Designing a nanobody against an acidic site on a DUF6894 protein

How do you grip a surface that mixes negative charge with oily patches? Covering a carboxylate costs it water, so a binder must offer a polar partner in return while fitting closely against the hydrophobic side chains nearby. That is the problem posed by our target, a DUF6894 domain-containing protein from the Rhizobium/Agrobacterium group.

The target sequence is: MPRYYFHVRDAEGLSVDFEGADFASDERACDEAKQAAKEMLAERILRDELLDGTMFEVFKSAGVLVAKIPLMSVMRFKLSISQRFDGRE

The starting nanobody is: EVQLVESGGGLVQPGGSLRLSCAASGFTFSNAWMSWVRQAPGKGLEWIGRIDPGGTINYNPSLQSLVTISRDNSKNTLYLQMNSLRAEDTATYYCARRFGYVLAAAYWGQGTTVTVSS

Backbone model:
Amino acid sequence: MPRYYFHVRDAEGLSVDFEGADFASDERACDEAKQAAKEMLAERILRDELLDGTMFEVFKSAGVLVAKIPLMSVMRFKLSISQRFDGRE
Amino acid sequence: EVQLVESGGGLVQPGGSLRLSCAASGFTFSNAWMSWVRQAPGKGLEWIGRIDPGGTINYNPSLQSLVTISRDNSKNTLYLQMNSLRAEDTATYYCARRFGYVLAAAYWGQGTTVTVSS
Repeated sequence: MPRYYFHVRDAEGLSVDFEGADFASDERACDEAKQAAKEMLAERILRDELLDGTMFEVFKSAGVLVAKIPLMSVMRFKLSISQRFDGRE
Repeated sequence: EVQLVESGGGLVQPGGSLRLSCAASGFTFSNAWMSWVRQAPGKGLEWIGRIDPGGTINYNPSLQSLVTISRDNSKNTLYLQMNSLRAEDTATYYCARRFGYVLAAAYWGQGTTVTVSS
């Protein structure tokens, strides 16, 4: 099975995954990265931590980029069209 | 606040054994994926292994004969048992609270230093 690496990019740079993990396909590796992103977001929200532009970069062996997954991209939400922020300046 | 406090490091002779502990707080330890990682002086990070919430462990194959990872959910504590220590095992050892397979986004402790020297 191919080995995948889950690097993390934020405003300070790239944090490299030296561990890696084996998955049967790019799709499976990306599904795991998306799951990890959801868990990380949930924990940051519960702790009132800054939500920045953090992104997972999924690589496979030989440095091949598979996907870029911004943390915010795993959220699902719907805004009400009838709602407005009248106090905004 | 996530806190990880490693302890149990120190000076040990070659061939010796040492058990490191990581006291965890600020998250539900029993639901967390955890790892041990080390960094030798002047070297990069080297993963040791991970343990998932169910107790399944994956080791770095190069270290698996030397180390045993365990967890005690009742004490919110992660353990690393090291045996047959060699000078090359001199490093700072870090506990990490991770998000599934993603180690690079982990919360890290400050580390505990192990020195293997005669």

Every structure and every effect on binding here is computed by a prediction model, not measured. Numbering is sequential along each chain and follows no antibody scheme.

The target presents E32, E39 and E43 on a helix and D17 and E19 on a loop, alongside hydrophobic F6, V8, F18, M40 and F56. The nanobody meets them mostly through CDR3, its third binding loop. Each trial makes substitutions in the template, meaning the best nanobody so far. Residues belong to the nanobody unless assigned to the target.

1. Does R50I, in CDR2, leave the target bound more firmly than the template does? No, far less firmly, the model predicts. R50 forms a salt bridge with target E19, and with isoleucine there the nanobody cannot be placed reliably. The likely reason is that a hydrocarbon side chain offers that carboxylate no compensating charge.

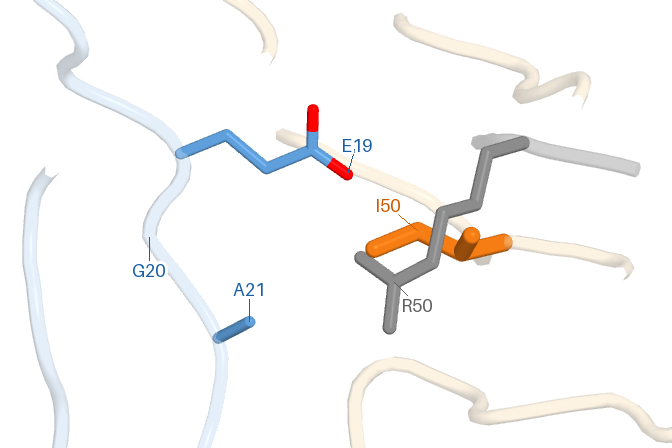
R50I is shown near target E19, G20 and A21, with the old side chain gray, the new one orange and target residues blue. Each close-up shows one of several predicted models, with close polar atoms joined by dashes; the text counts only contacts that most of the models share.

2. Is S35Y in CDR1, with A104Y in CDR3, an upgrade or a downgrade for binding? A large predicted downgrade. In the template, S35 only grazes target E19, while A104 rests against target V8, S15 and D17. The variant has no dependable bound structure. Bulky rings may not fit where small side chains sit, though either substitution could be responsible.

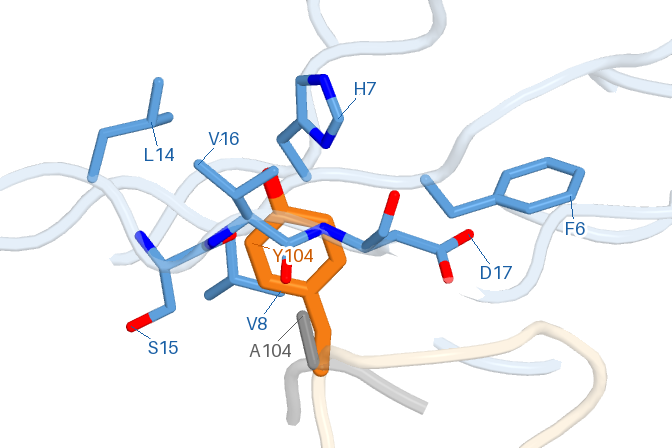
A104Y is laid onto the earlier design's pose, near target V8, S15 and D17.

3. Does the nanobody gain or lose affinity with R97Y and F99Y, both in CDR3? It is predicted to lose a great deal. R97 pairs with target E43, and F99 lies along target A36, E39, M40 and E43. With both replaced, the model finds no convincing arrangement. Losing the salt bridge is a plausible cause, but this trial cannot separate the substitutions.

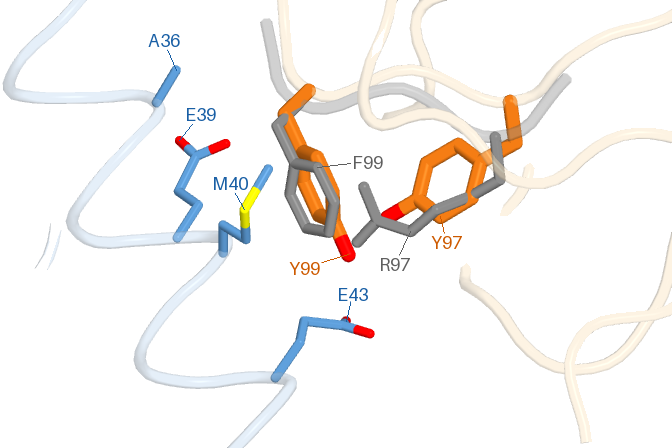
R97Y and F99Y are shown with target A36, E39, M40 and E43.

4. What happens to binding with N31R in CDR1 and L103I in CDR3? It improves in the prediction. Position 31 makes no lasting target contact before or after. L103 touches target E19, whereas I103 reaches target D17 as well, and framework W108 gains contact with target F18. Isoleucine branches closer to the backbone and may suit this target loop better, although arginine's added charge could also help at a distance. Both substitutions enter the template.

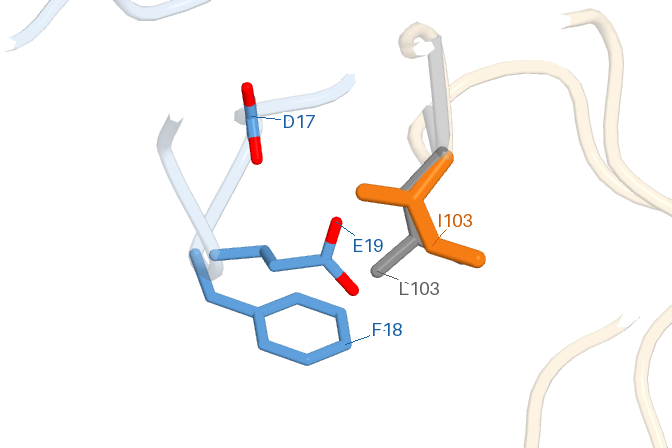
L103I is shown beside target D17, F18 and E19.

5. Is the target held more firmly after G100R, in CDR3? Yes, the predicted hold is firmer. Glycine scarcely reaches target E39, but arginine forms salt bridges with target E32 and E39 and lies against target Q35, A36 and E39. A long side chain with a positive tip appears well matched to this acidic helix, enough to outweigh Y101 losing contact with target F6 and I103 with target E19. R100 is carried forward.

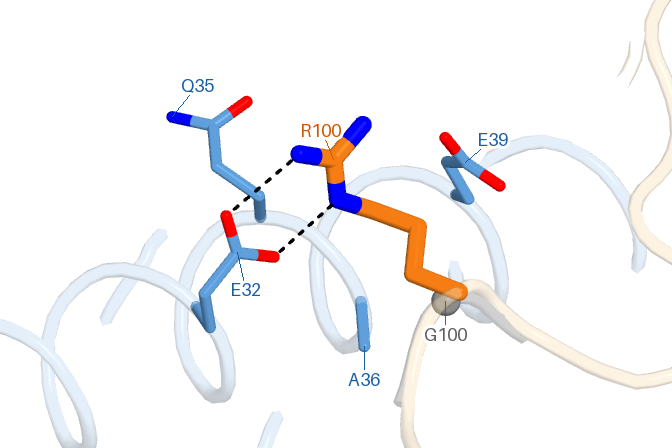
G100R is shown with target E32, Q35, A36 and E39.

6. Would you call I103V, in CDR3, an upgrade or a downgrade? A downgrade in computed binding. In the current template, I103 sits against target D17 and F18. Valine touches target E19 instead, and neighboring A104 loses contact with target D17. Valine keeps the branching but is a carbon shorter, which suggests that reach matters here too.

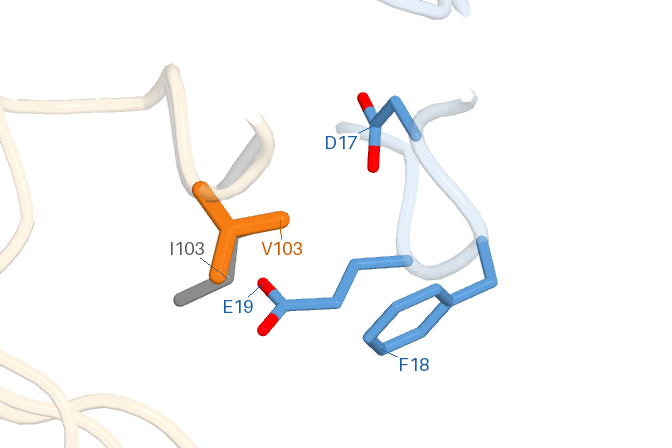
I103V is shown beside target D17, F18 and E19.

7. Is affinity gained or lost with F99Y and A104S, both in CDR3? Neither; predicted affinity is about the same. Y99 keeps the ring's contacts with target E39, M40 and E43 and adds a hydrogen bond to the last. S104 stays against target V8, S15 and D17 and hydrogen-bonds to the backbone of target F6. R100 and Y101 also gain interactions with target E32. The new hydrogen bonds may simply repay the cost of taking hydroxyls out of water. Neither substitution is kept.

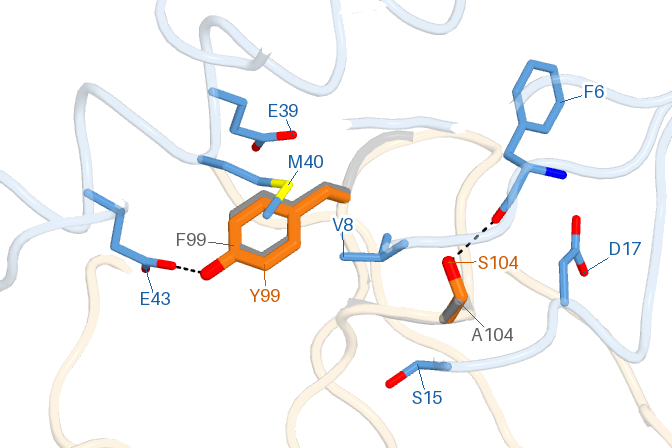
F99Y and A104S are shown with target F6, V8, S15, D17, E39, M40 and E43.

8. What becomes of binding if CDR3 takes F99Y and I103D? It is predicted to weaken sharply. F99 lines the target helix and I103 meets target D17 and F18, but the variant's placement is too uncertain to read. Since Y99 is tolerated in trial 7, suspicion falls on aspartate, which would remove hydrophobic surface and bring negative charge to an acidic loop.

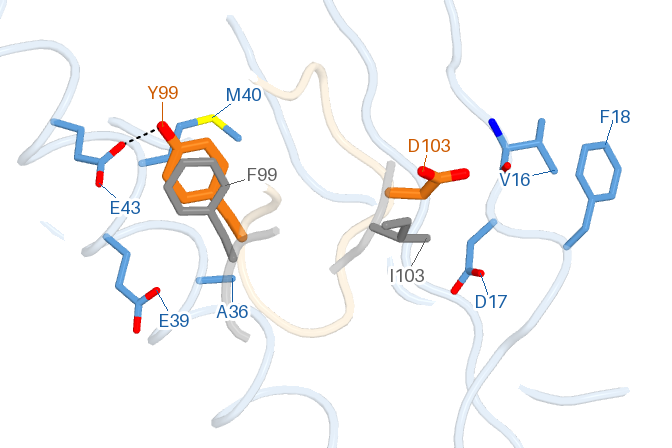
F99Y and I103D are shown with target D17, F18, E39, M40 and E43.

9. Does F27H, in CDR1, give a firmer grip than the template has? No, the modelled grip is weaker. F27 brushes target E43 and R47, while histidine brushes only the former. Elsewhere, R100 gains packing against target E32. These small shifts do not explain the decline.

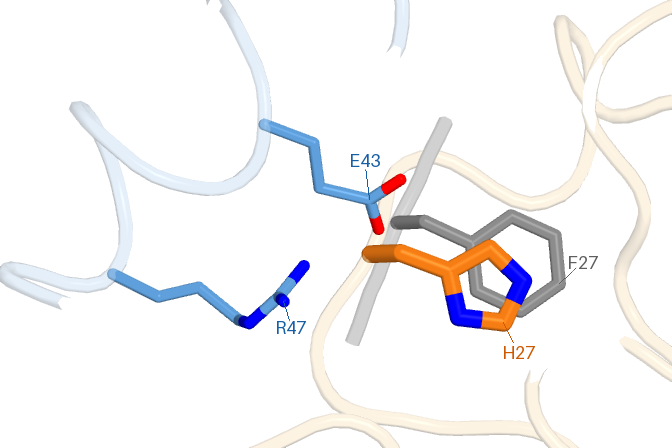
F27H is shown near target E43 and R47.

10. For binding, is A104F in CDR3 a step up or a step down? A long step down, by prediction. Phenylalanine retains alanine's contacts with target V8 and S15 but trades target D17 for V16. Although Y101 gains target F6 and A105 gains target F56, I103 loses target D17 and F18, and W108 also loses target F18. The ring probably wedges the nanobody away from that loop, consistent with the result for tyrosine in trial 2.

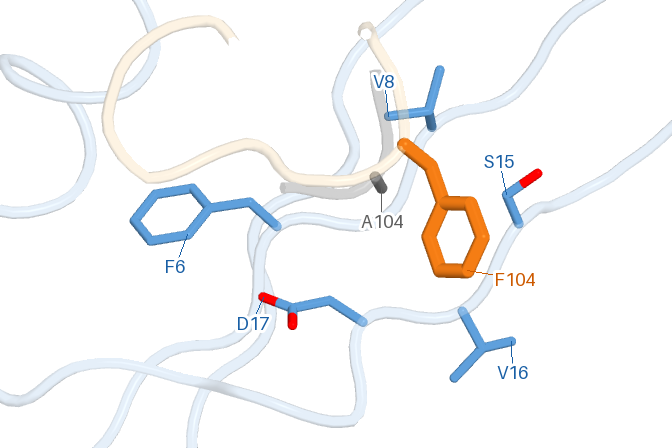
A104F is shown with target F6, V8, S15, V16 and D17.

11. Do R100G and A105L, both in CDR3, raise or lower affinity? They lower predicted affinity greatly. Glycine cannot make R100's salt bridges to target E32 and E39, leucine enlarges a side chain resting on target M40, and no trustworthy complex emerges. Notice that this variant is also the trial 4 design plus A105L. That design has a defined interface despite G100, so leucine appears to do harm of its own.

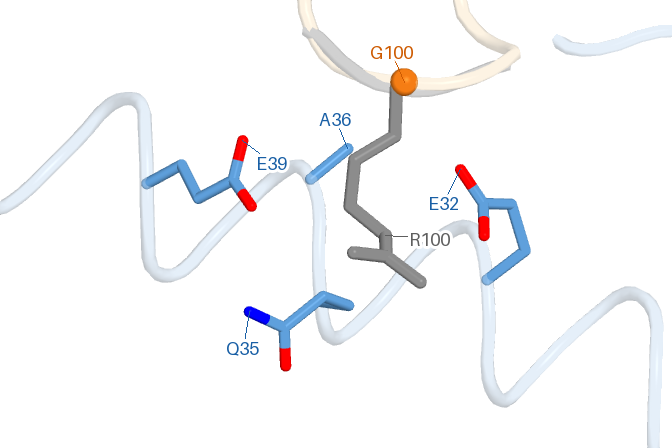
R100G is shown with target E32, Q35, A36 and E39.

12. How does binding respond to R98S and I103T in CDR3? It gets much weaker in the model, which settles on no clear orientation. The template uses R98 for a salt bridge to target E19 and I103 to cover target D17 and F18. Serine removes the charge and threonine offers less hydrophobic surface, so both may loosen the hold on the same target loop.

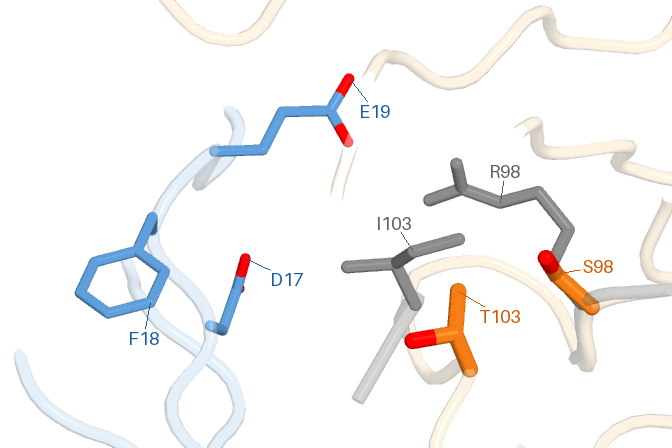
R98S and I103T are shown beside target D17, F18 and E19.

13. With G26E in CDR1 and F99Y in CDR3, is the target bound more firmly? Yes, more firmly, according to the prediction. E26 preserves glycine's backbone hydrogen bond to target R47. Y99 retains contact with target E39, M40 and E43, adds target A36 and hydrogen-bonds to target E43, while I103 regains target E19. Tyrosine plausibly suits this mixed surface by supplying both a ring and a hydrogen-bond donor, but neither substitution is tested alone. Both join the template.

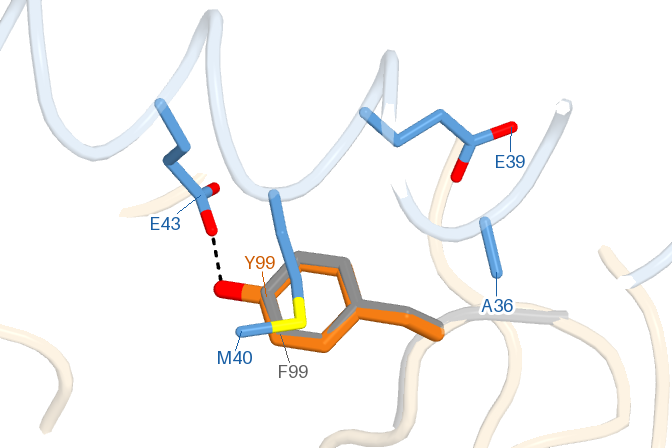
F99Y is shown with target A36, E39, M40 and E43.

14. Is the CDR3 pair R100Y and Y101F an upgrade or a downgrade? A major downgrade in expected binding. Y100 still lies against target Q35, A36 and E39, but the salt bridges to target E32 and E39 are gone. F101 keeps target A21, F23 and E32 and loses target F6. With most packing preserved, the missing charge is the likelier cause, in keeping with trial 5, though the lost hydroxyl at 101 may contribute.

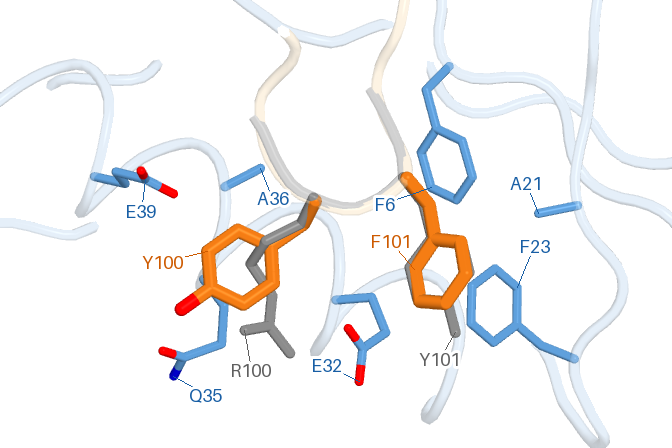
R100Y and Y101F are shown with target F6, A21, F23, E32, Q35, A36 and E39.

15. Would you expect affinity to rise or fall with F27Q in CDR1 and A105L in CDR3? The computed affinity falls steeply. Q27 gives up phenylalanine's light touch on target E43 and R47, and E26 loses its backbone hydrogen bond to target R47. L105 reaches target V8 and F56 in addition to M40, but more contact need not mean a better fit. Trials 9 and 11 give reason to suspect both positions.

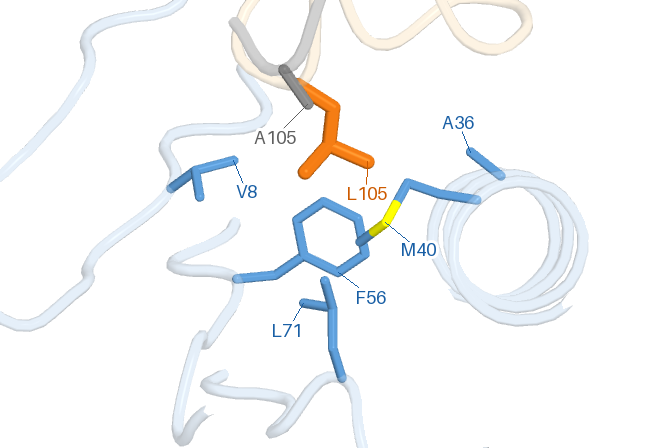
A105L is shown among target V8, A36, M40, F56 and L71.

16. What happens to binding if we take S35N in CDR1 with A104I in CDR3? It is predicted to become far weaker. S35 sits at the fringe of target E19 and A104 nestles against target V8, S15 and D17, whereas the variant yields no reliable contacts to inspect. Crowding at 104 would fit the results with phenylalanine and tyrosine and the tolerance of small serine, though asparagine's share is unknown.

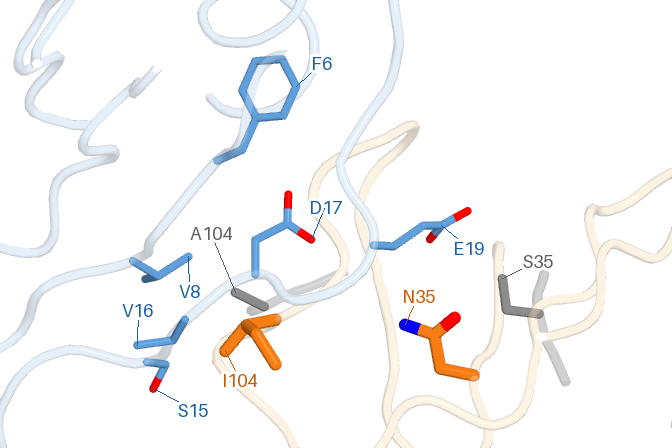
S35N and A104I are shown with target V8, S15, D17 and E19.

17. Do R50N in CDR2 and Y101F in CDR3 tighten the hold on the target? No, the predicted hold is much looser. R50's salt bridge to target E19 gives way to a glancing contact from the shorter, neutral asparagine. F101 loses target F6 but keeps target A21, F23 and E32. It adds a backbone hydrogen bond to target E32, where R100 also gains packing. Read alongside trial 1, this points to the lost salt bridge, without clearing Y101F.

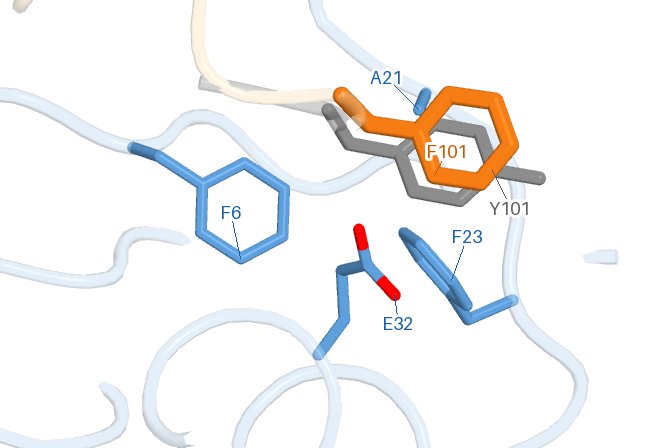
Y101F is shown with target F6, A21, F23 and E32.

The best design overall is the template from trial 13, carrying G26E, N31R, F99Y, G100R and L103I. Its interface is modelled with confidence, and its predicted binding is far better than that of the starting nanobody.

Its sequence is: EVQLVESGGGLVQPGGSLRLSCAASEFTFSRAWMSWVRQAPGKGLEWIGRIDPGGTINYNPSLQSLVTISRDNSKNTLYLQMNSLRAEDTATYYCARRYRYVIAAAYWGQGTTVTVSS

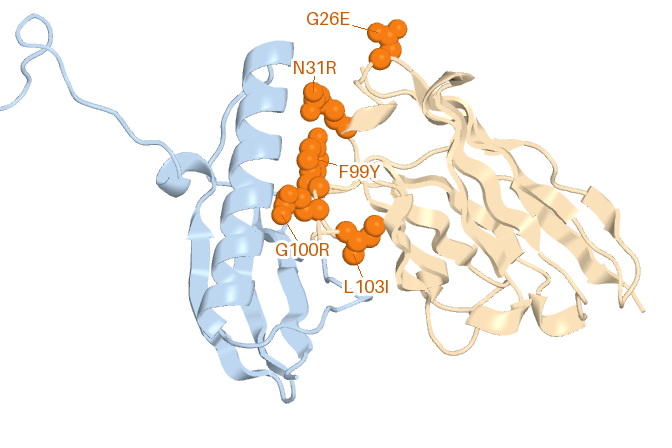
The final complex is shown with the target pale blue, the nanobody pale orange and the side chains changed by G26E, N31R, F99Y, G100R and L103I as orange spheres.

So what does this target want from a binder? Above all, the predictions favor arginines facing its glutamates: R50 and R98 at target E19, R97 at target E43, and R100 at target E32 and E39. G100R is the only substitution that improves predicted binding when tried alone, and every variant that removes one of these arginines fares far worse.

Around those charges, the predictions favor hydrophobic side chains of well-matched size. That means an aromatic ring at 99 along the target helix, where tyrosine can add a hydrogen bond, and keeping Y101 and V102 against target F6 and its neighbors. Isoleucine is preferred to valine at 103, beside target F18, which framework V37, L45, W47 and W108 also cover. Positions 104 and 105 are best kept small, and F27 is worth retaining despite its faint contact. The predictions argue against bulk at 104 or 105, negative charge at 103, and any trade of a salt bridge for packing alone.